Tuning a minibinder against the bacterial protein FRD01_21055

A phenylalanine on a beta strand stands out among the many arginines at our binding site on the target, the bacterial UPF0102 protein FRD01_21055. A minibinder of 90 residues meets this site with its first and fourth helices. Every structure and outcome here is computed, and none has been confirmed by experiment.

Target sequence: MTQQRIDLGKKSESIAADFLEKQGWSILERNYRCTLGEIDIIAERIDEVAGAFRKTIALVEVKSRRRRPGLRPEHQMTLGKRRRLVRLAKSYIRARRVRARVRFDVVAVEWNAEEYVVRHHESAFDANGHVT

Starting binder sequence: MTKTQRELKIVRLQLEFYKSLEKDLKEDVAIELAKKGGGKKAVKKAVKKGAAVPSAVLRKNPYIREAREQIRLLTELYRKLERLDEKEKQ

In silico complex, binder last:
């Protein structure tokens, strides 16, 4: 991987974190790592649902890519990667004693030259790793 | 889809996550009990047959209690959303 691609990936993660913050998320961790792998961004937000305020934790995969029309970003992860992220989430929940609604999101930063578009796919897959 | 219908879908996914977590935790407990009681063959049997763990042991496990509490809270929320969805259709 070239230094330019590594820098673009880091830039995309920062763009994703900023996007999430502007949407009302607080970034709890970036690049959470354990023996099972890595979660790019872990964020929390208070949501009002059915008249009550509840904490939501999003486990976020960031994709950095050239802009392409077509399939949804959540379909650009393998089933194995999605299942690994679910296992990572379970590990994180236990390690931090998290008491929150949990969801899995994908944030794609789609580049065209020096410009980009951010696409956020909320609740992109289920506990079995299947896209929703 | 209404906002309520979207939330029903999201809460259902969250329930599925915590139920899956509870299942894994029960299996972990079953494996640990087998290790104490019977060595490698007992461990292999517990993994193959699934989590057959006494209720008292499960209630003492703080991680299982927390997962069950989340399941209870999300189930309650799901029912509230169902009632709201029904009112919105009238």
């Amino acid at each position: 991987m070239t230094q330019q691609r590594i820098d673009l990936g880091k830039k995309s993660e920062s763009i994703a974190a900023d996007f999430l913050e502007k949407q009302g998320w607080s970034i709890l961790e970036r690049n959470y790592r354990c023996t099972l792998g890595e979660i790019d961004i872990i964020a929390e937000r208070i949501d009002e649902v059915a008249g009550a305020f509840r904490k939501t934790i999003a486990l976020v995969e960031v994709k950095s890519r050239r802009r392409r029309p077509g399939l949804r970003p959540e379909h650009q992860m393998t089933l194995g990667k999605r299942r690994r992220l679910v296992r990572l989430a379970k590990s994180y929940i236990r390690a931090r004693r998290v008491r929150a609604r949990v969801r899995f999101d994908v944030v794609a930063v789609e580049w065209n030259a020096e410009e980009y578009v951010v696409r956020h796919h909320e609740s992109a897959f289920d506990a079995n790793g299947h896209v929703t | 889809m209404t906002k309520t219908q979207r939330e029903l879908k999201i809460v259902r996914l969250q329930l599925e996550f915590y139920k899956s977590l509870e299942k894994d935790l029960k299996e972990d407990v079953a494996i640990e009990l087998a290790k104490k009681g019977g060595g490698k063959k007992a461990v292999k049997k517990a993994v193959k047959k699934g989590a057959a763990v006494p209720s008292a042991v499960l209630r003492k496990n703080p991680y299982i209690r927390e997962a069950r509490e989340q399941i209870r809270l999300l189930t309650e929320l799901y029912r509230k959303l169902e009632r709201l969805d029904e009112k919105e259709k009238q």

That phenylalanine is target F104, which forms a hydrophobic patch with A89, I93 and V102. Nearby, the target presents positively charged K90, R94, R97, R99 and R101, while its V49 and A50 offer a smaller nonpolar surface. Each mutant is compared with the parent, meaning the best design so far. All substitutions are in the binder.

1. L77, on binder helix 4, rests against target V49 and R54. Does L77Y leave the predicted affinity intact? Result: No, predicted affinity drops sharply. The tyrosine touches target V49 and A50, and binder L21 gains a contact with target R94. However, binder L74 loses target R101 and binder L81 loses target V49, suggesting that the larger ring pushes its neighbors away from their partners.

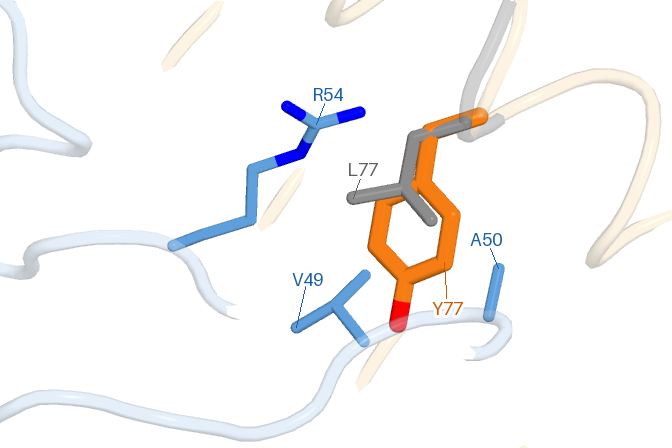
L77Y beside target V49, A50 and R54, with the old side chain in gray, the new one in orange and target residues in blue. Only one of the repeated predictions is pictured each time, with dashes for its possible hydrogen bonds; only those that persist from model to model count as bonds in the text.

2. Y63, also on helix 4, lies against target R97. Does Y63N weaken or strengthen the modelled association with the target? Result: It weakens it in the model. Asparagine only grazes target R94 and R97, and binder Q70 loses its contact with target R99. A small amide probably cannot replace the broad face that a ring offers an arginine.

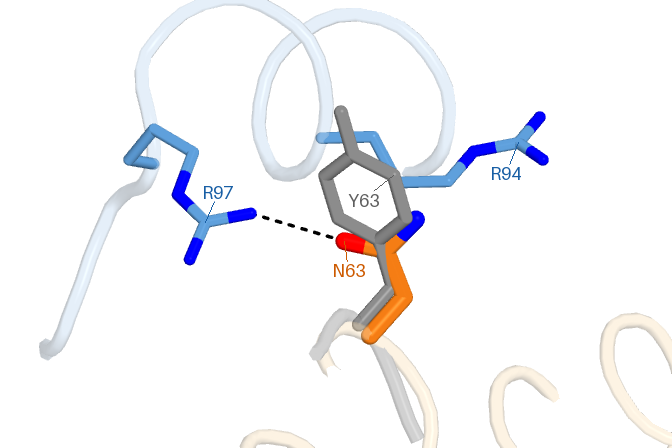
Y63N with target R94 and R97.

3. On helix 1, I10 lightly brushes target R101 and S123, while F17 nestles among target A89, K90, I93, V102 and F104. Is I10M with F17H predicted to give a stronger binder, a weaker binder or no change? Result: A much weaker predicted binder. The mutant cannot be placed reliably on the target, so there are no new contacts to read. A polar histidine in the hydrophobic patch is a plausible cause, but neither substitution is tested alone.

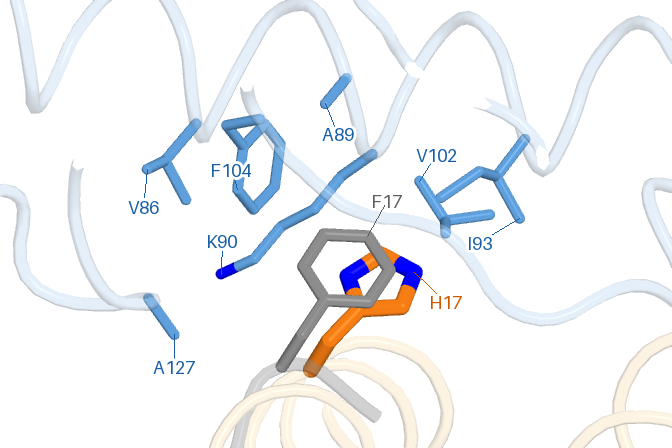
F17H among target A89, K90, I93, V102 and F104.

4. E66, on helix 4, forms salt bridges with target R97 and R99. Does the computed affinity survive E66Y? Result: No, computed affinity falls steeply. Tyrosine reaches target I93, V98 and R99 and hydrogen bonds to the V98 backbone. Yet the salt bridges vanish, and binder Y18, Y63 and Q70 lose contact with target V102, R97 and R99, respectively. The ring seems to win its place at the expense of the surrounding interface.

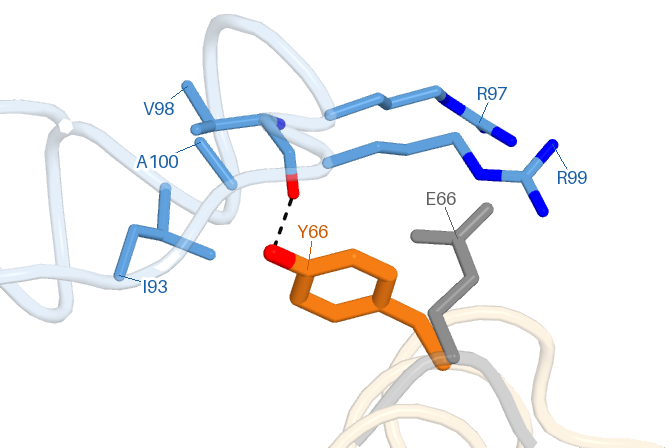
E66Y with target I93, R97, V98 and R99.

5. Return to binder L77 and its target partners, V49 and R54. Is L77F expected to weaken or strengthen the association? Result: It is expected to weaken it greatly. Phenylalanine keeps both partners and adds target A50, but binder L74 again loses target R101, and binder L81 loses target V49. Since this happens with or without tyrosine's hydroxyl, ring bulk is the likely problem.

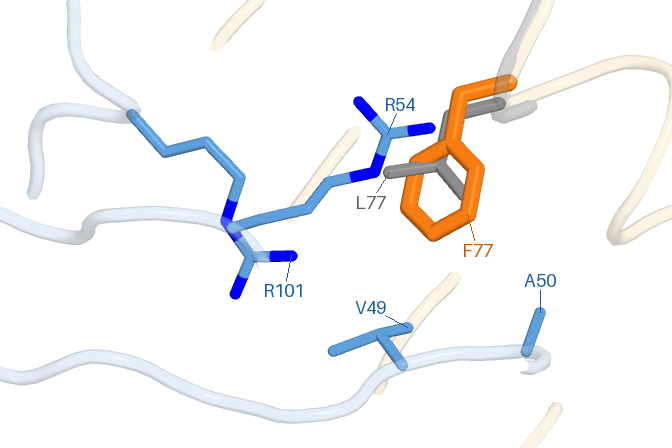
L77F with target V49, A50, R54 and R101.

6. On helix 1, L13 contacts target D126 and T132, and Q14 lies along target R101. Where does L13I with Q14L belong in the prediction: stronger binder, weaker binder or no change? Result: A far weaker predicted binder. No dependable arrangement of the complex emerges. Isoleucine branches close to the backbone and leucine removes a polar group beside an arginine, so either could be responsible.

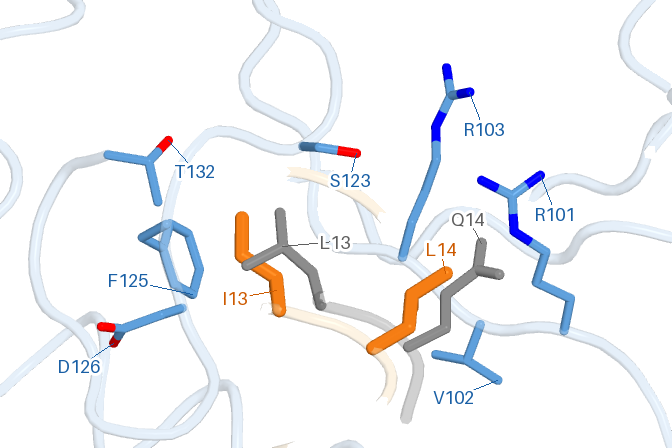
L13I and Q14L with target R101, V102, D126 and T132.

7. L81, on helix 4, covers target V49 and A50. Does L81F preserve the modelled affinity? Result: No, modelled affinity drops by a wide margin. Phenylalanine retains only target V49, while binder E7, Y18 and Q70 lose their packing against target V49, V102 and R99, respectively. Losses on both helices suggest that the ring shifts how the whole binder sits.

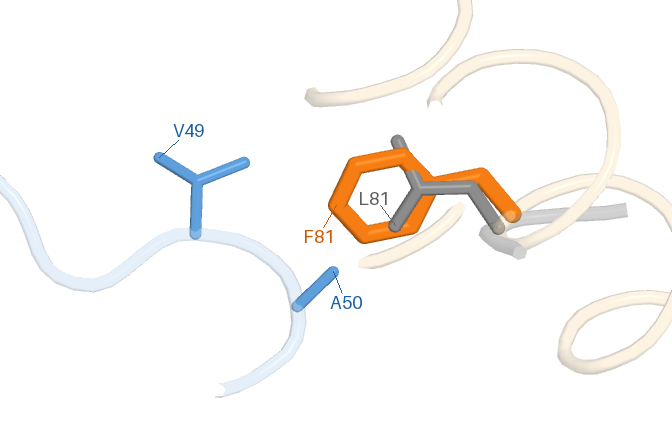
L81F beside target V49 and A50.

8. L74, on helix 4, leans against target R101. Does L74K loosen or tighten the predicted association? Result: It is predicted to loosen it severely. The binder's placement becomes too uncertain to interpret. Leucine can lie along the hydrocarbon part of an arginine, whereas lysine brings a positive charge that probably repels it.

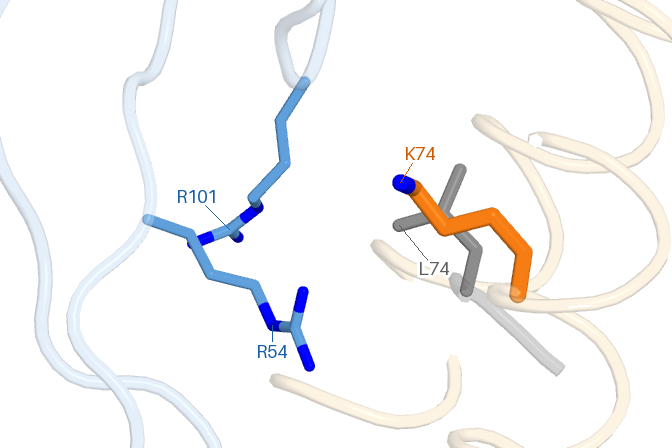
L74K with target R54 and R101.

9. L21, on helix 1, touches target K90. Sort L21F into one of three predicted bins: which fits, stronger binder, weaker binder or no change? Result: A stronger predicted binder, and this mutant becomes the parent. The ring keeps target K90 and also reaches I93, although binder L77 loses target R54. Sitting one helical turn from binder F17, it probably extends the hydrophobic contact along the target helix.

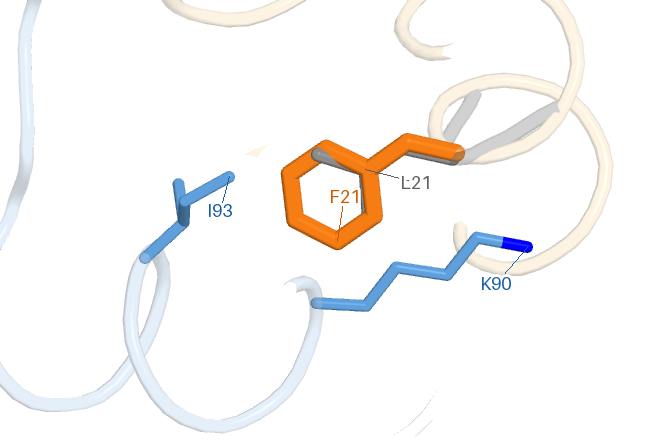
L21F with target K90 and I93.

10. In this parent, Y63 on helix 4 contacts target R94 and R97, and binder E66 forms a salt bridge with R97. Do Y63H and E66R together leave the predicted affinity as it was? Result: No, predicted affinity actually increases, and both are carried forward. Histidine rests on target R94, while the new arginine lies against target R97 and R99 despite the like charge. Binder E69 gains a salt bridge with target R99, and binder Q14 a hydrogen bond to target R101. These gains may outweigh the repulsion, though neither substitution can take the credit alone.

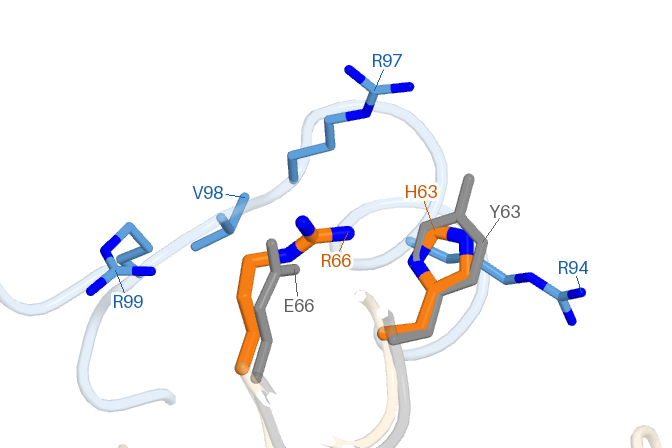
Y63H and E66R with target R94, R97 and R99.

11. K19, on helix 1, makes no lasting contact with the target. Does K19Y weaken or strengthen the computed association? Result: Neither, as computed binding is about the same, and the parent stays. Tyrosine also finds no steady partner, which likely explains the indifference.

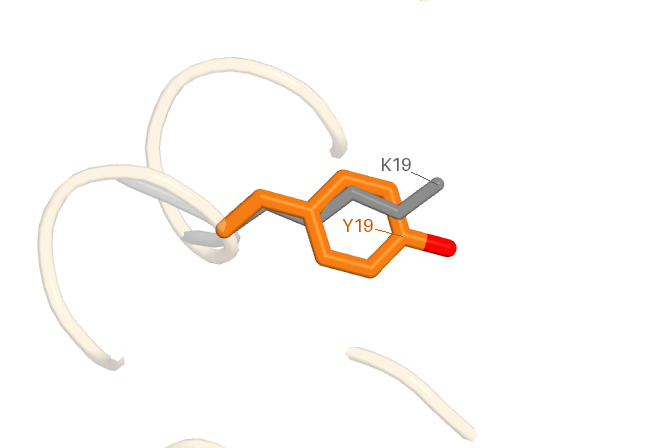
K19Y, with no target residue near enough to draw.

12. On helix 1, Q14 now both touches and hydrogen bonds to target R101, while E16 sits near the like charge of target D126. Is Q14D with E16D modelled as stronger, weaker or unchanged? Result: A weaker binder in the model. Binder D14 forms a salt bridge with target R101 and a hydrogen bond to the V102 backbone, while binder D16 just skims target A127. Binder F17 and L77 also gain target A127 and R54, respectively. These contacts look favorable and do not explain the decline.

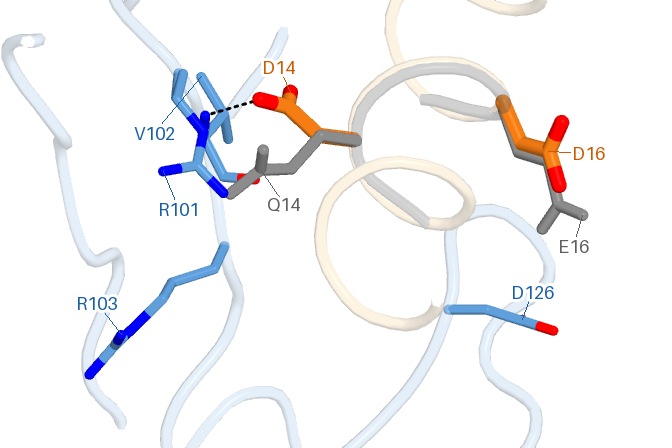
Q14D and E16D with target R101, V102, R103 and D126.

13. G37, on helix 1, has no steady target partner, and R66, on helix 4, lies against target R97 and R99. Does G37Y with R66D leave the expected affinity intact? Result: Yes, expected affinity is essentially intact, and the parent is retained. The tyrosine stays out of the interface. Aspartate forms salt bridges with target R97 and R99, while binder E69 loses its bridge to R99. This may be an even trade, and it suggests that position 66 accepts either charge.

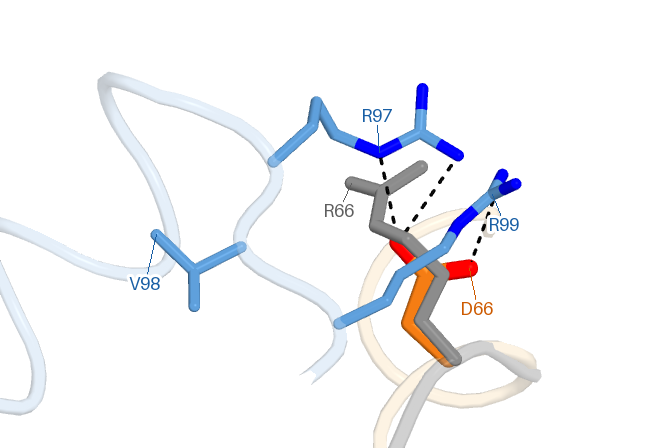
R66D with target R97, V98 and R99.

14. Binder L81 still covers target V49 and A50. Does L81D weaken or strengthen the modelled association? Result: It weakens it in the model. Aspartate keeps only a glancing contact with target A50. Binder Q14 loses its hydrogen bond to target R101, although binder F17 gains target A127. A short, charged side chain is probably a poor cover for this nonpolar surface.

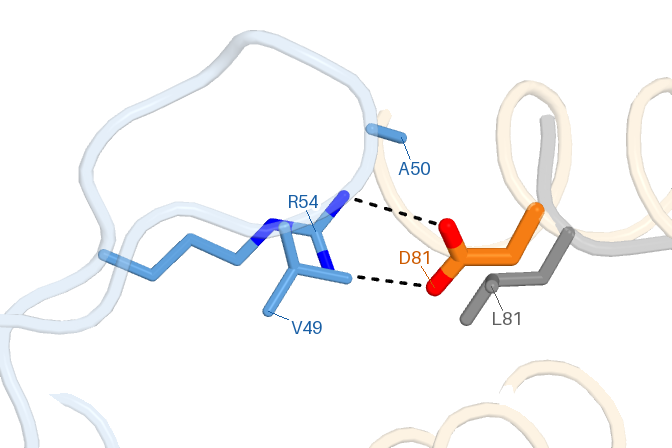
L81D with target V49, A50 and R54.

15. R79, on helix 4, does not consistently touch the target. Which prediction fits R79E: stronger binder, weaker binder or no change? Result: No appreciable change in predicted binding, so the substitution is left behind. Glutamate makes no stable contact either. Reversing a charge outside the interface seems to do little here, even with so positive a site.

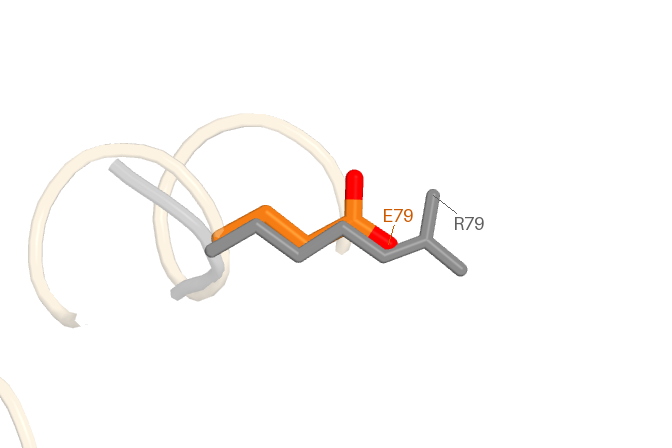
R79E, with no target residue within drawing distance.

16. Neither E27 on helix 1 nor N61 in a binder loop steadily engages the target. Does the computed affinity hold with E27R and N61D? Result: Yes, computed affinity holds about level, and the parent is unchanged. Neither new side chain settles on the target. Binder H63 gains a hydrogen bond to target R94, apparently too small a change to matter.

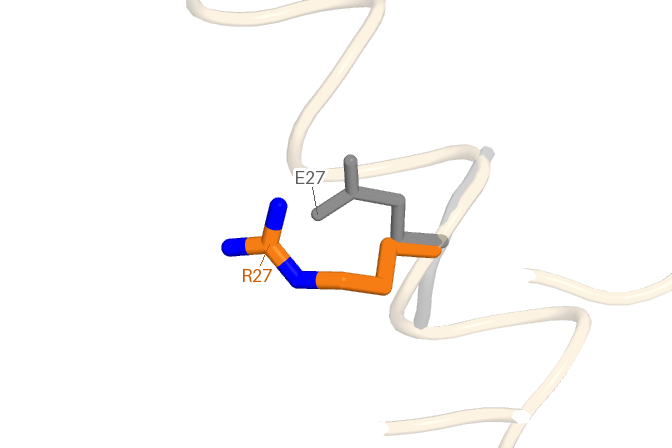
E27R, with no target residue close enough to show.

17. L84, on helix 4, has no persistent target contact. Does L84I weaken or strengthen the predicted association? Result: It is predicted to do neither, and is not kept. Isoleucine meets target A50, and binder K9 meets target T132. These additions lie at the edges of the interface and presumably contribute little.

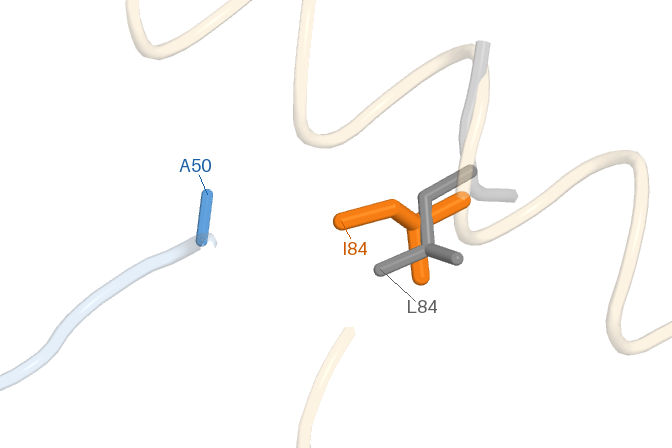
L84I beside target A50.

18. On helix 1, E16 lies near target D126, and F17 fits among target V86, A89, K90, I93, V102 and F104. Does E16G with F17M sort as a stronger, weaker or unchanged binder in the prediction? Result: A weaker predicted binder. Glycine scarcely reaches target A127. Methionine contacts target A89, K90, F104 and A127 but gives up V86, I93 and V102. Binder Y18, F21 and L77 gain target I93, R94 and R54, respectively, while binder L81 loses target A50. Methionine may fill the patch less well, and glycine may destabilize the helix, but the two effects cannot be separated.

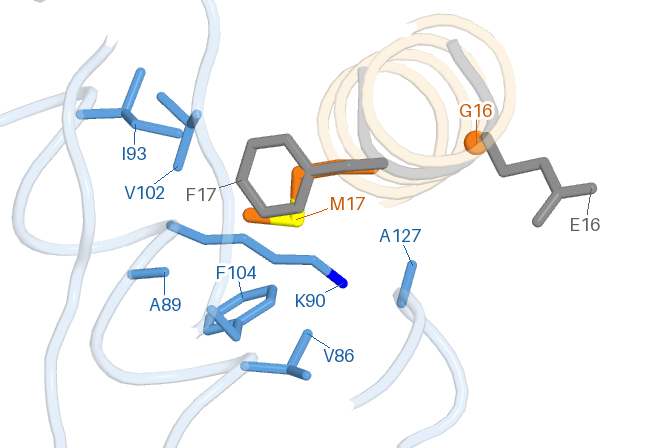
E16G and F17M with target V86, A89, K90, I93, V102, F104 and A127.

The best design overall is mutant 10, which carries L21F, Y63H and E66R. It is predicted to bind far better than the starting design, and its interface is modelled with confidence.

Final binder sequence: MTKTQRELKIVRLQLEFYKSFEKDLKEDVAIELAKKGGGKKAVKKAVKKGAAVPSAVLRKNPHIRRAREQIRLLTELYRKLERLDEKEKQ

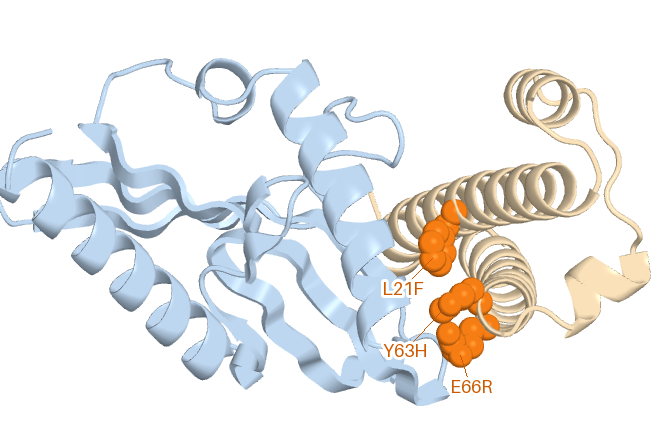
The whole final complex, with the target in pale blue, the binder in pale orange and the side chains changed by L21F, Y63H and E66R as orange spheres.

What does this target want from a binder? On helix 1, the predictions favor phenylalanines at 17 and 21, the first in the patch around target I93, V102 and F104, the second against target K90 and I93. Around them, the best design keeps polar contacts that no mutant tests directly: binder Y18 to the backbone of target A100, binder S20 and D24 to target K90, and binder D28 to target R94. Keeping binder L13, Q14 and F17 looks prudent, though the evidence comes only from paired substitutions.

On helix 4, the predictions favor leucine at 74 against target R101, and leucines at 77 and 81 on the surface formed by target V49 and A50. Facing target R94, R97 and R99, they favor a ring at binder position 63 and a charged side chain of either sign at 66. They argue against aromatic bulk at 66, 77 or 81, asparagine at 63, lysine at 74 and aspartate at 81, and they show little to gain from changing positions that do not already touch the target.